# Mutating a minibinder against an Arsenicicoccus DUF3515 protein

The starting design was a 66-residue minibinder that laid its first β-strand alongside a strand of its target, a DUF3515 family protein from Arsenicicoccus. Nothing here was measured: all structures and outcomes are predictions.

Target sequence: MALLAVAVTLWVLRPRPVEVSPAAADGSPACRQAAQRWPDAVAGLERRTDLRGATSAAAWGDPAIIARCGVPALGPSTQQCVQVDGVDWVVGDLSDGQRLTSYGTDPAIEVLVPRTYAPAPLRVSPFAAAAKALPRTGHRCS

Starting binder: QRTHVYIFNFYSRRKAERALRELRRAARRLRRAARRRGGRIRFRFRLQQISDDDRRFKLYLYYTEP

Modelled complex:
């Protein structure tokens, strides 16, 4: 009885990898260049080694901040924009956090920031190097 | 020390002023957390009206970490 209870407890508490759906341009040459510049840490959170599903993505902490390279470039928008260290980001609200997508890059980087790390724009400065490695469209937030 | 520059764009004064209040509140929380760890971080804010018609605003935030 005690061994079964321990086994069930360990099974319930087993580590679970971060599953990430690849973006349309995941693994492209541009995104391989950007992904080499993922930061070692974000918001004081350590980079995870258990990410699965995408090759040009990375995750930090638990709950995870998740970056994906390869999402389609954004068109012009009136959505909230923030420039962080020379990179423009369009901010979208999610029920459990915020999504920041690089504007003026093609393809774009998407960063998902759980609510517990709010405010999300203050967390994305480490991604400036990766975003700057991507082709530029010439568009900027006004 | 490194200073990060954040520039938020707004198309109404009301939204810009709301964002400023929210960011000031967040900055107070972050300063308290840093002090508990013996650290110190600084924030500086600047709100700038860009157009004569009072319709475009930039909110600058300068964040300095040790």
């Amino acid at each position: 009885m005690a061994l079964l209870a321990v086994a069930v407890t360990l099974w319930v508490l087993r580590p679970r990898p971060v599953e990430v759906s690849p973006a349309a341009a995941d693994g492209s040459p541009a995104c391989r260049q950007a992904a080499q510049r993922w930061p070692d840490a974000v918001a004081g959170l350590e980079r995870r080694t258990d990410l699965r599903g995408a090759t040009s993505a990375a995750a930090w902490g638990d709950p995870a901040i998740i970056a994906r390279c390869g999402v389609p470039a954004l068109g012009p928008s009136t959505q909230q924009c923030v420039q962080v260290d020379g990179v423009d980001w369009v901010v979208g609200d999610l029920s459990d956090g915020q999504r920041l997508t690089s504007y003026g890059t093609d393809p774009a980087i998407e960063v998902l920031v759980p609510r517990t790390y709010a405010p999300a724009p203050l967390r994305v400065s480490p991604f400036a190097a990766a975003a700057k490695a991507l082709p530029r469209t010439g568009h900027r937030c006004s | 020390q490194r200073t990060h520059v954040y520039i938020f764009n707004f198309y109404s004064r009301r939204k810009a002023e709301r964002a400023l209040r929210e960011l000031r509140r967040a900055a107070r929380r972050l300063r308290r957390a840093a002090r508990r760890r013996g650290g110190r971080i600084r924030f500086r804010f600047r709100l700038q009206q860009i157009s004569d018609d009072d319709r475009r605003f930039k909110l600058y935030l300068y964040y300095t970490e040790p």

Binder residues V5, I7 and N9 formed backbone hydrogen bonds with target D85, Q83 and C81, respectively. Between them, binder Y6 and F8 covered a hydrophobic patch made by target V82, V84, P121 and L122. A26, on the binder's helix, met target P119, and L61, on its third strand, met target L122.

Below, residues numbered above 66 belong to the target and the rest to the binder. Each round was compared with the baseline, the best design up to that point, and only improvements were carried forward.

## Round 1: H4I/I7L/F8M/F43I

H4I/I7L/F8M/F43I was expected to weaken the complex greatly. H4 had hydrogen-bonded to D85, I7 had rested against Q83, and F8 had covered V82 and P121, while F43 had no steady target partner. The variant could not be placed reliably. Losing a polar bond and an aromatic ring probably hurt, but no mutation was isolated.

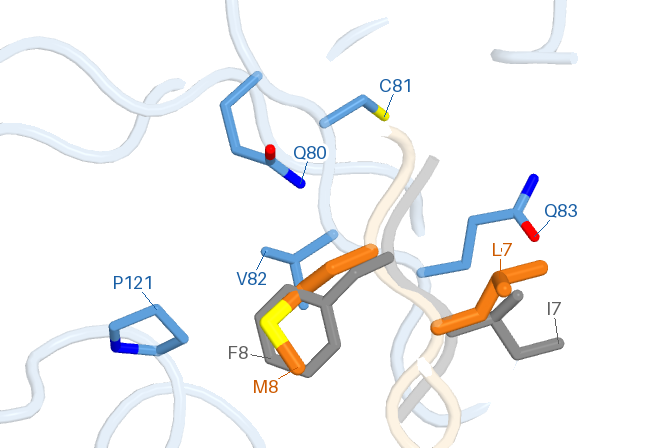
F8M and I7L near target V82, Q83 and P121, with old side chains gray, new ones orange and target residues blue. The close-ups each come from a single predicted structure, whose polar contacts are dashed; the text follows the consensus of the predictions, so the two can differ.

## Round 2: Y6F/I7E

The Y6F/I7E variant, set against the baseline, was a weaker predicted binder. Y6F removed the hydroxyl that bonded to the backbone of L122, and I7E put a charge where a strand-favoring isoleucine had met Q83. The pose was uncertain, and the two effects could not be separated here.

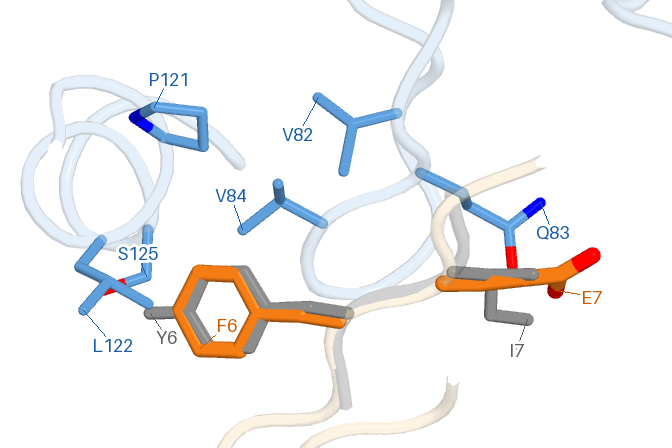
Y6F and I7E beside target Q83, V84, P121 and L122.

## Round 3: N9F

Carrying N9F, the binder was greatly improved in predicted binding and became the baseline. Position 9 kept its backbone bonds to Q80 and C81, while the new ring settled against C81, C141 and S142. Burying this surface apparently outweighed losing the hydrogen bonds from Y11 and K58 to S142, and H4's contact with S125.

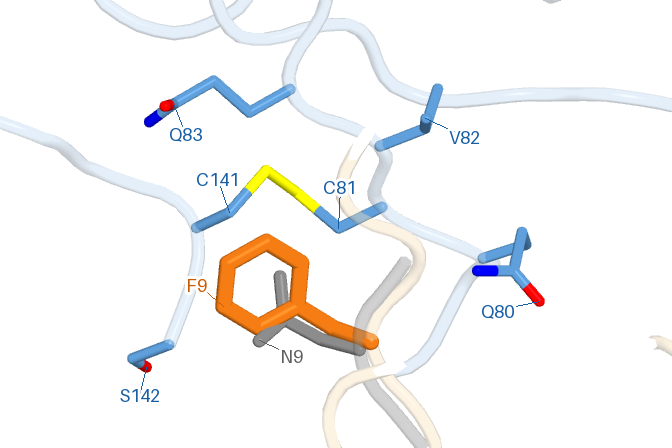
N9F among target Q80, C81, C141 and S142.

## Round 4: L23M

The L23M complex was modelled as less tight than the baseline. From the helix, L23 had lain against P119; methionine kept that contact and also reached L122. The contacts did not explain the decline, although ordering a more flexible side chain may have carried a cost.

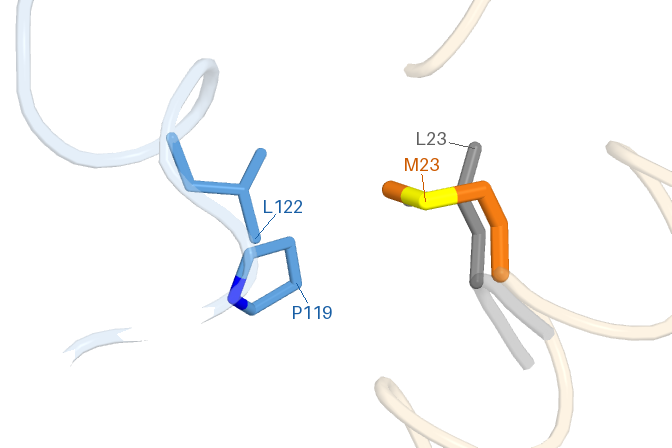
L23M beside target P119 and L122.

## Round 5: V5R/F10L/Y11D/L30M

V5R/F10L/Y11D/L30M was expected to weaken the complex severely. The binder took a different pose, in which position 5 lost its backbone bonds to D85 and only grazed L122. Contacts from F10 to Q80 and Y11 to T78 disappeared, as did L30's faint touch on L122 and R123. Which mutation drove the shift was unclear.

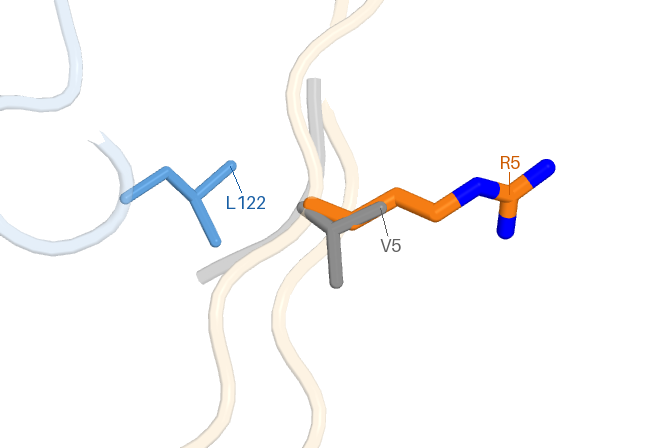
V5R near target L122, with the old binder laid onto the new pose.

## Round 6: Y11N

The Y11N variant was predicted to be equivalent to the baseline and was not kept. Loop residue Y11 had leaned on T78, whereas asparagine found no lasting partner, suggesting that this peripheral contact contributed little.

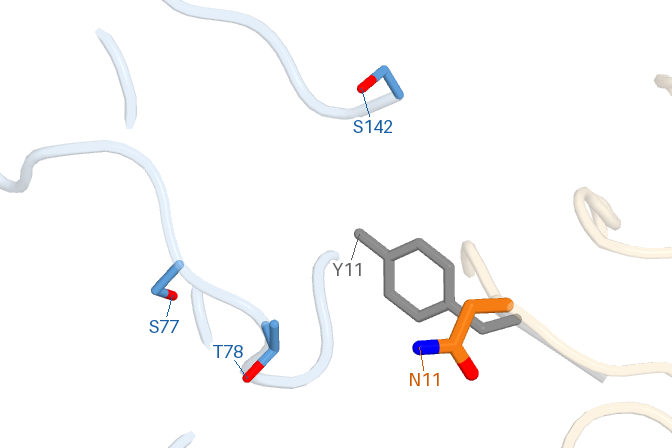
Y11N near target S77, T78 and S142.

## Round 7: V5L/F8R/L30V/L61V

Carrying V5L/F8R/L30V/L61V, the binder was badly impaired in predicted binding. No dependable pose emerged. F8R put a charge where a ring had covered nonpolar V82 and P121, and L61V shortened a side chain that had reached L122. Both were plausible causes, though the other two mutations could have contributed.

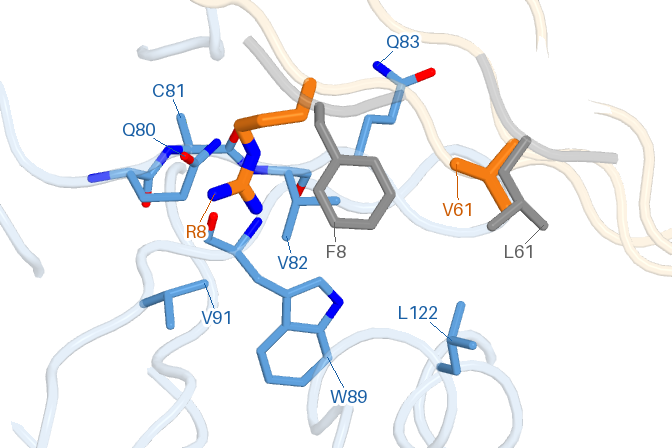
F8R and L61V near target V82, W89, V91 and L122, with the variant laid onto the earlier pose.

## Round 8: F8W/L61N

The F8W/L61N complex was computed to be far less tight than the baseline. Its geometry was uncertain. Tryptophan may have been too bulky for F8's place against V82 and P121, while polar asparagine may have undermined either the L122 contact or the binder's own sheet.

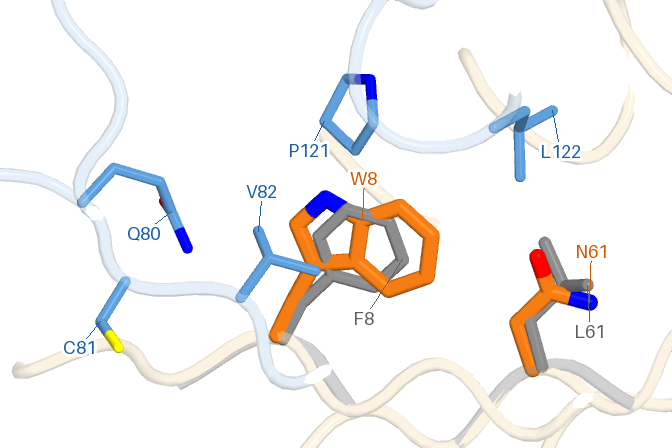
F8W and L61N near target V82, P121 and L122.

## Round 9: Y6F/L30E

Y6F/L30E was expected to strengthen the complex, and both mutations entered the baseline. F6 gave up the hydrogen bond to L122 but still covered V84, P121 and L122. Where L30 had only brushed L122 and R123, glutamate formed a salt bridge with R123, a plausible source of the gain. Since Y6F was tolerated here, I7E became the likelier cause of round 2's decline.

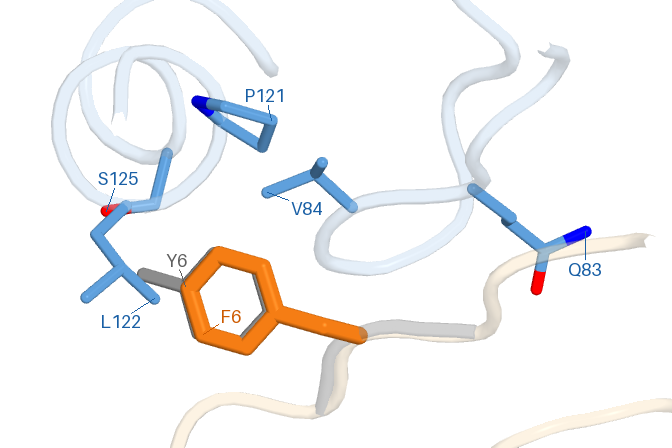
Y6F against target V84, P121 and L122.

## Round 10: I7V/L61K

The I7V/L61K variant, set against the baseline, was a much weaker predicted binder. V7 preserved the Q83 contacts, and K61 pressed against L122, which L61 had by then only skimmed. However, A26 lost P119. A charge beside the hydrophobic patch may have disturbed the seating of the helix.

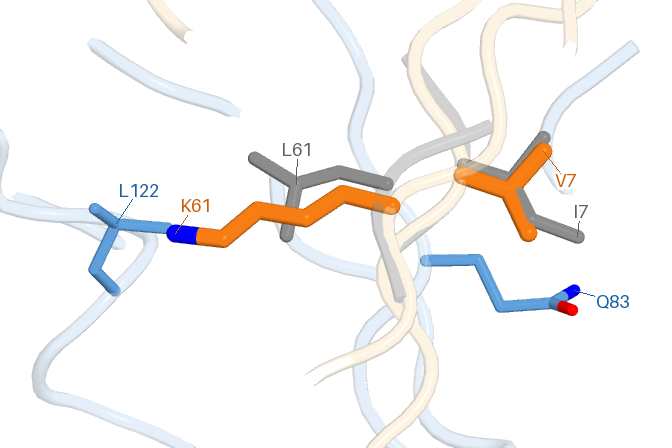
I7V and L61K beside target Q83 and L122.

## Round 11: F9N

Carrying the reversion F9N, the binder was greatly impaired in predicted binding. The backbone bonds to Q80 and C81 survived, but the packing against C141 and S142 vanished. As a single mutation, this supported the inference from round 3 that the ring itself mattered.

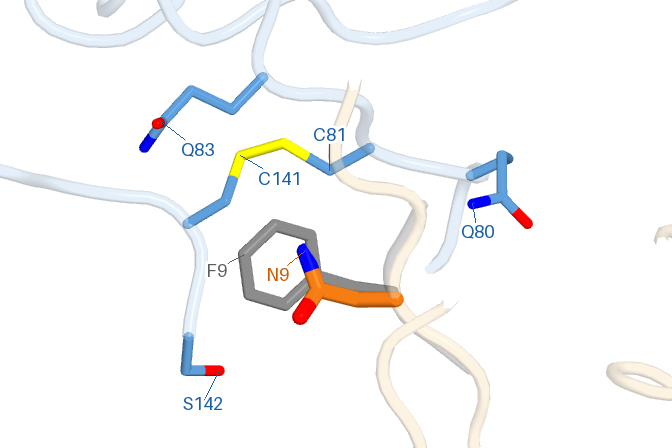
F9N among target Q80, C81, C141 and S142.

## Round 12: Y11D/R56K

The Y11D/R56K complex was modelled as about as tight as the baseline, which stayed in place. Aspartate lost Y11's glancing contacts with S77 and T78, and K56 grazed S142 just as arginine had. Both loop positions appeared to matter little.

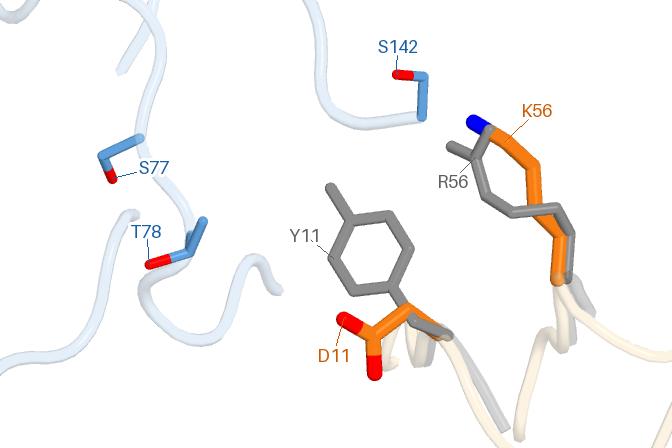
R56K and Y11D near target S77, T78 and S142.

## Round 13: F6Y/I7T/F9N/R24Q

F6Y/I7T/F9N/R24Q was expected to weaken the complex sharply. Y6 regained its hydrogen bond to L122, but T7 kept only its backbone bond to Q83, and N9 lost its backbone bonds and scarcely reached C81 and S142. Position 24 remained out of contact. The restored hydroxyl evidently could not compensate for a loosened strand.

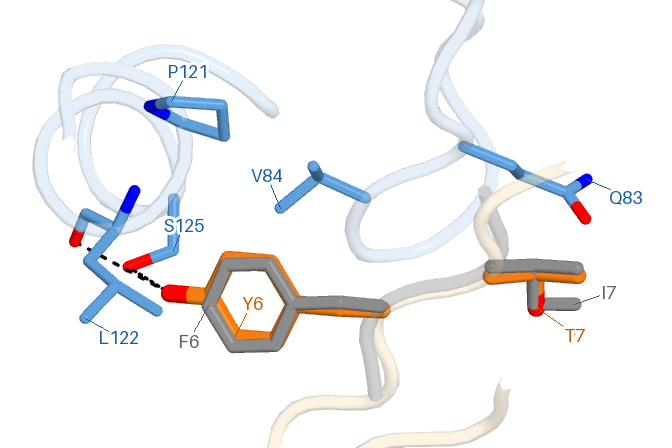
F6Y and I7T beside target Q83, V84, P121 and L122.

## Round 14: I7A/F9T

The I7A/F9T variant was a far weaker predicted binder than the baseline. Backbone pairing with Q83 and C81 persisted, but the smaller side chains no longer covered Q83, C141 or S142, and the bond to Q80 was lost. Strand pairing alone seemed insufficient.

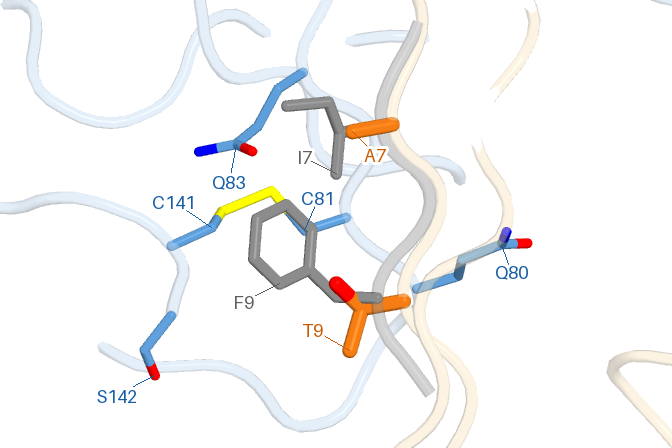
F9T and I7A near target C81, Q83, C141 and S142.

## Round 15: V5R/A19M/R31K/Y63I

Carrying V5R/A19M/R31K/Y63I, the binder was improved in predicted binding and became the baseline. R5 retained the backbone bonds to D85 and added a hydrogen bond to Q83. On the third strand, I63 reached L122, where tyrosine had made no steady contact. M19 merely brushed Q80, and K31 stayed clear of the target. R5 and I63 were the likeliest contributors, though neither was isolated. V5R, also present in round 5, was thus compatible with the strand pairing.

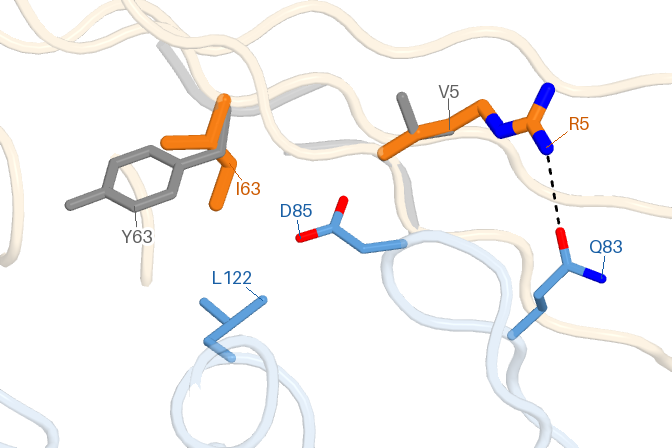
V5R and Y63I beside target Q83, D85 and L122.

## Round 16: H4Y/I7T/F8L/F9N

The H4Y/I7T/F8L/F9N complex was computed to be much less tight than the baseline. The replaced side chains had gripped the target strand from D85 to C81, and the variant had no trustworthy pose. Probably too much packing was removed at once.

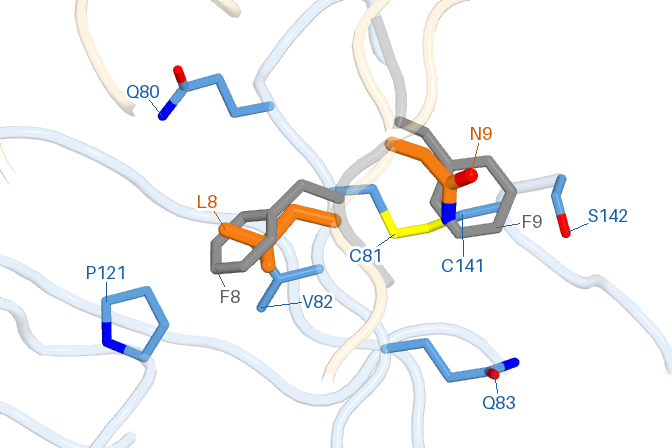
F9N and F8L near target C81, V82, P121 and C141.

## Round 17: F10Y/L23K

F10Y/L23K was expected to weaken the complex greatly. Y10 still lay against Q80, and Y11 gained a hydrogen bond to the S142 backbone. Along the helix, however, positions 23 and 26 lost P119, and E30 lost its salt bridge. This pattern suggested that lysine, poorly suited to a nonpolar proline surface, had displaced the helix.

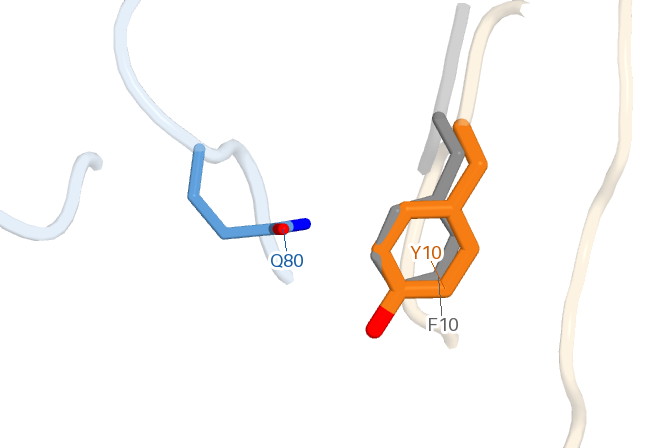
F10Y against target Q80.

## Round 18: F9N/E30M

The F9N/E30M variant, set against the baseline, was a weaker predicted binder. N9 traded the ring's packing for an extra hydrogen bond to C81, and M30 gave up the R123 salt bridge. I63 also lost L122. New contacts from L23 to L122 and from K58 to S142 apparently did not repay these losses.

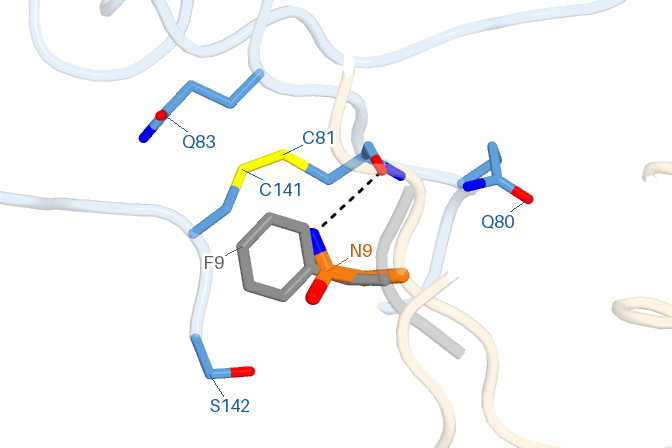
F9N beside target Q80, C81, C141 and S142.

## Round 19: M19A/E30D

Carrying M19A/E30D, the binder was essentially unchanged in predicted binding, so the baseline stood. The shorter aspartate still paired with R123, A19 lost only a faint contact with Q80, and L23 and L61 settled against L122. Charge seemed to matter more than length at position 30.

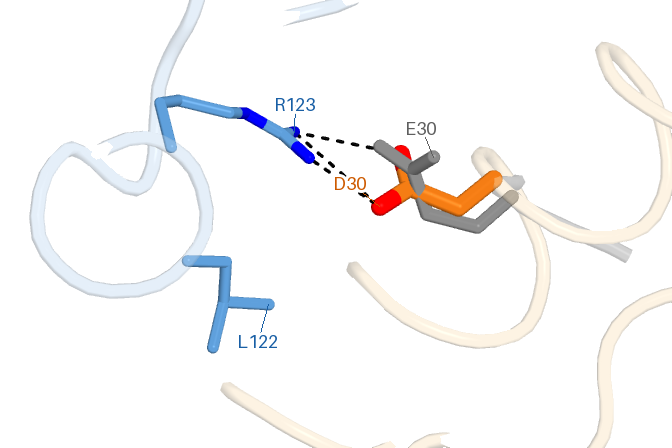
E30D near target L122 and R123.

## What this target wants from a binder

The best design came from round 15. It carried V5R/Y6F/N9F/A19M/L30E/R31K/Y63I and was predicted to bind far better than the start.

Final binder: QRTHRFIFFFYSRRKAERMLRELRRAARREKRAARRRGGRIRFRFRLQQISDDDRRFKLYLYITEP

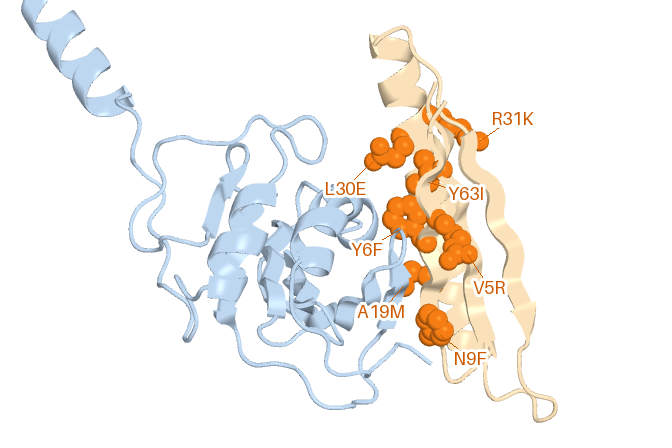
The final complex, with the target pale blue, the binder pale orange and side chains that differ from the start as orange spheres.

The predictions favored a binder strand paired through positions 5, 7 and 9 with target D85, Q83 and C81, and reinforced by side-chain packing. The clearest preference was for phenylalanine at 9, against C81, C141 and S142. Aromatic rings at 6 and 8 suited the hydrophobic patch, and the hydroxyl at 6 appeared dispensable. Every variant that replaced I7 or F8 fared worse, although always alongside other mutations. H4 and R5 supplied polar bonds to D85 and Q83, and F10 covered Q80.

Around that strand, the predictions favored nonpolar L23 and A26 against P119 and, less certainly, an acidic residue at 30 facing R123 and isoleucine at 63 beside L122. Loop positions 11 and 56 tolerated the changes tried. The predictions argued against small polar residues at 9 and methionine at 23, and probably against lysine at 23 or polar side chains at 8 and 61, where the target presented a nonpolar surface.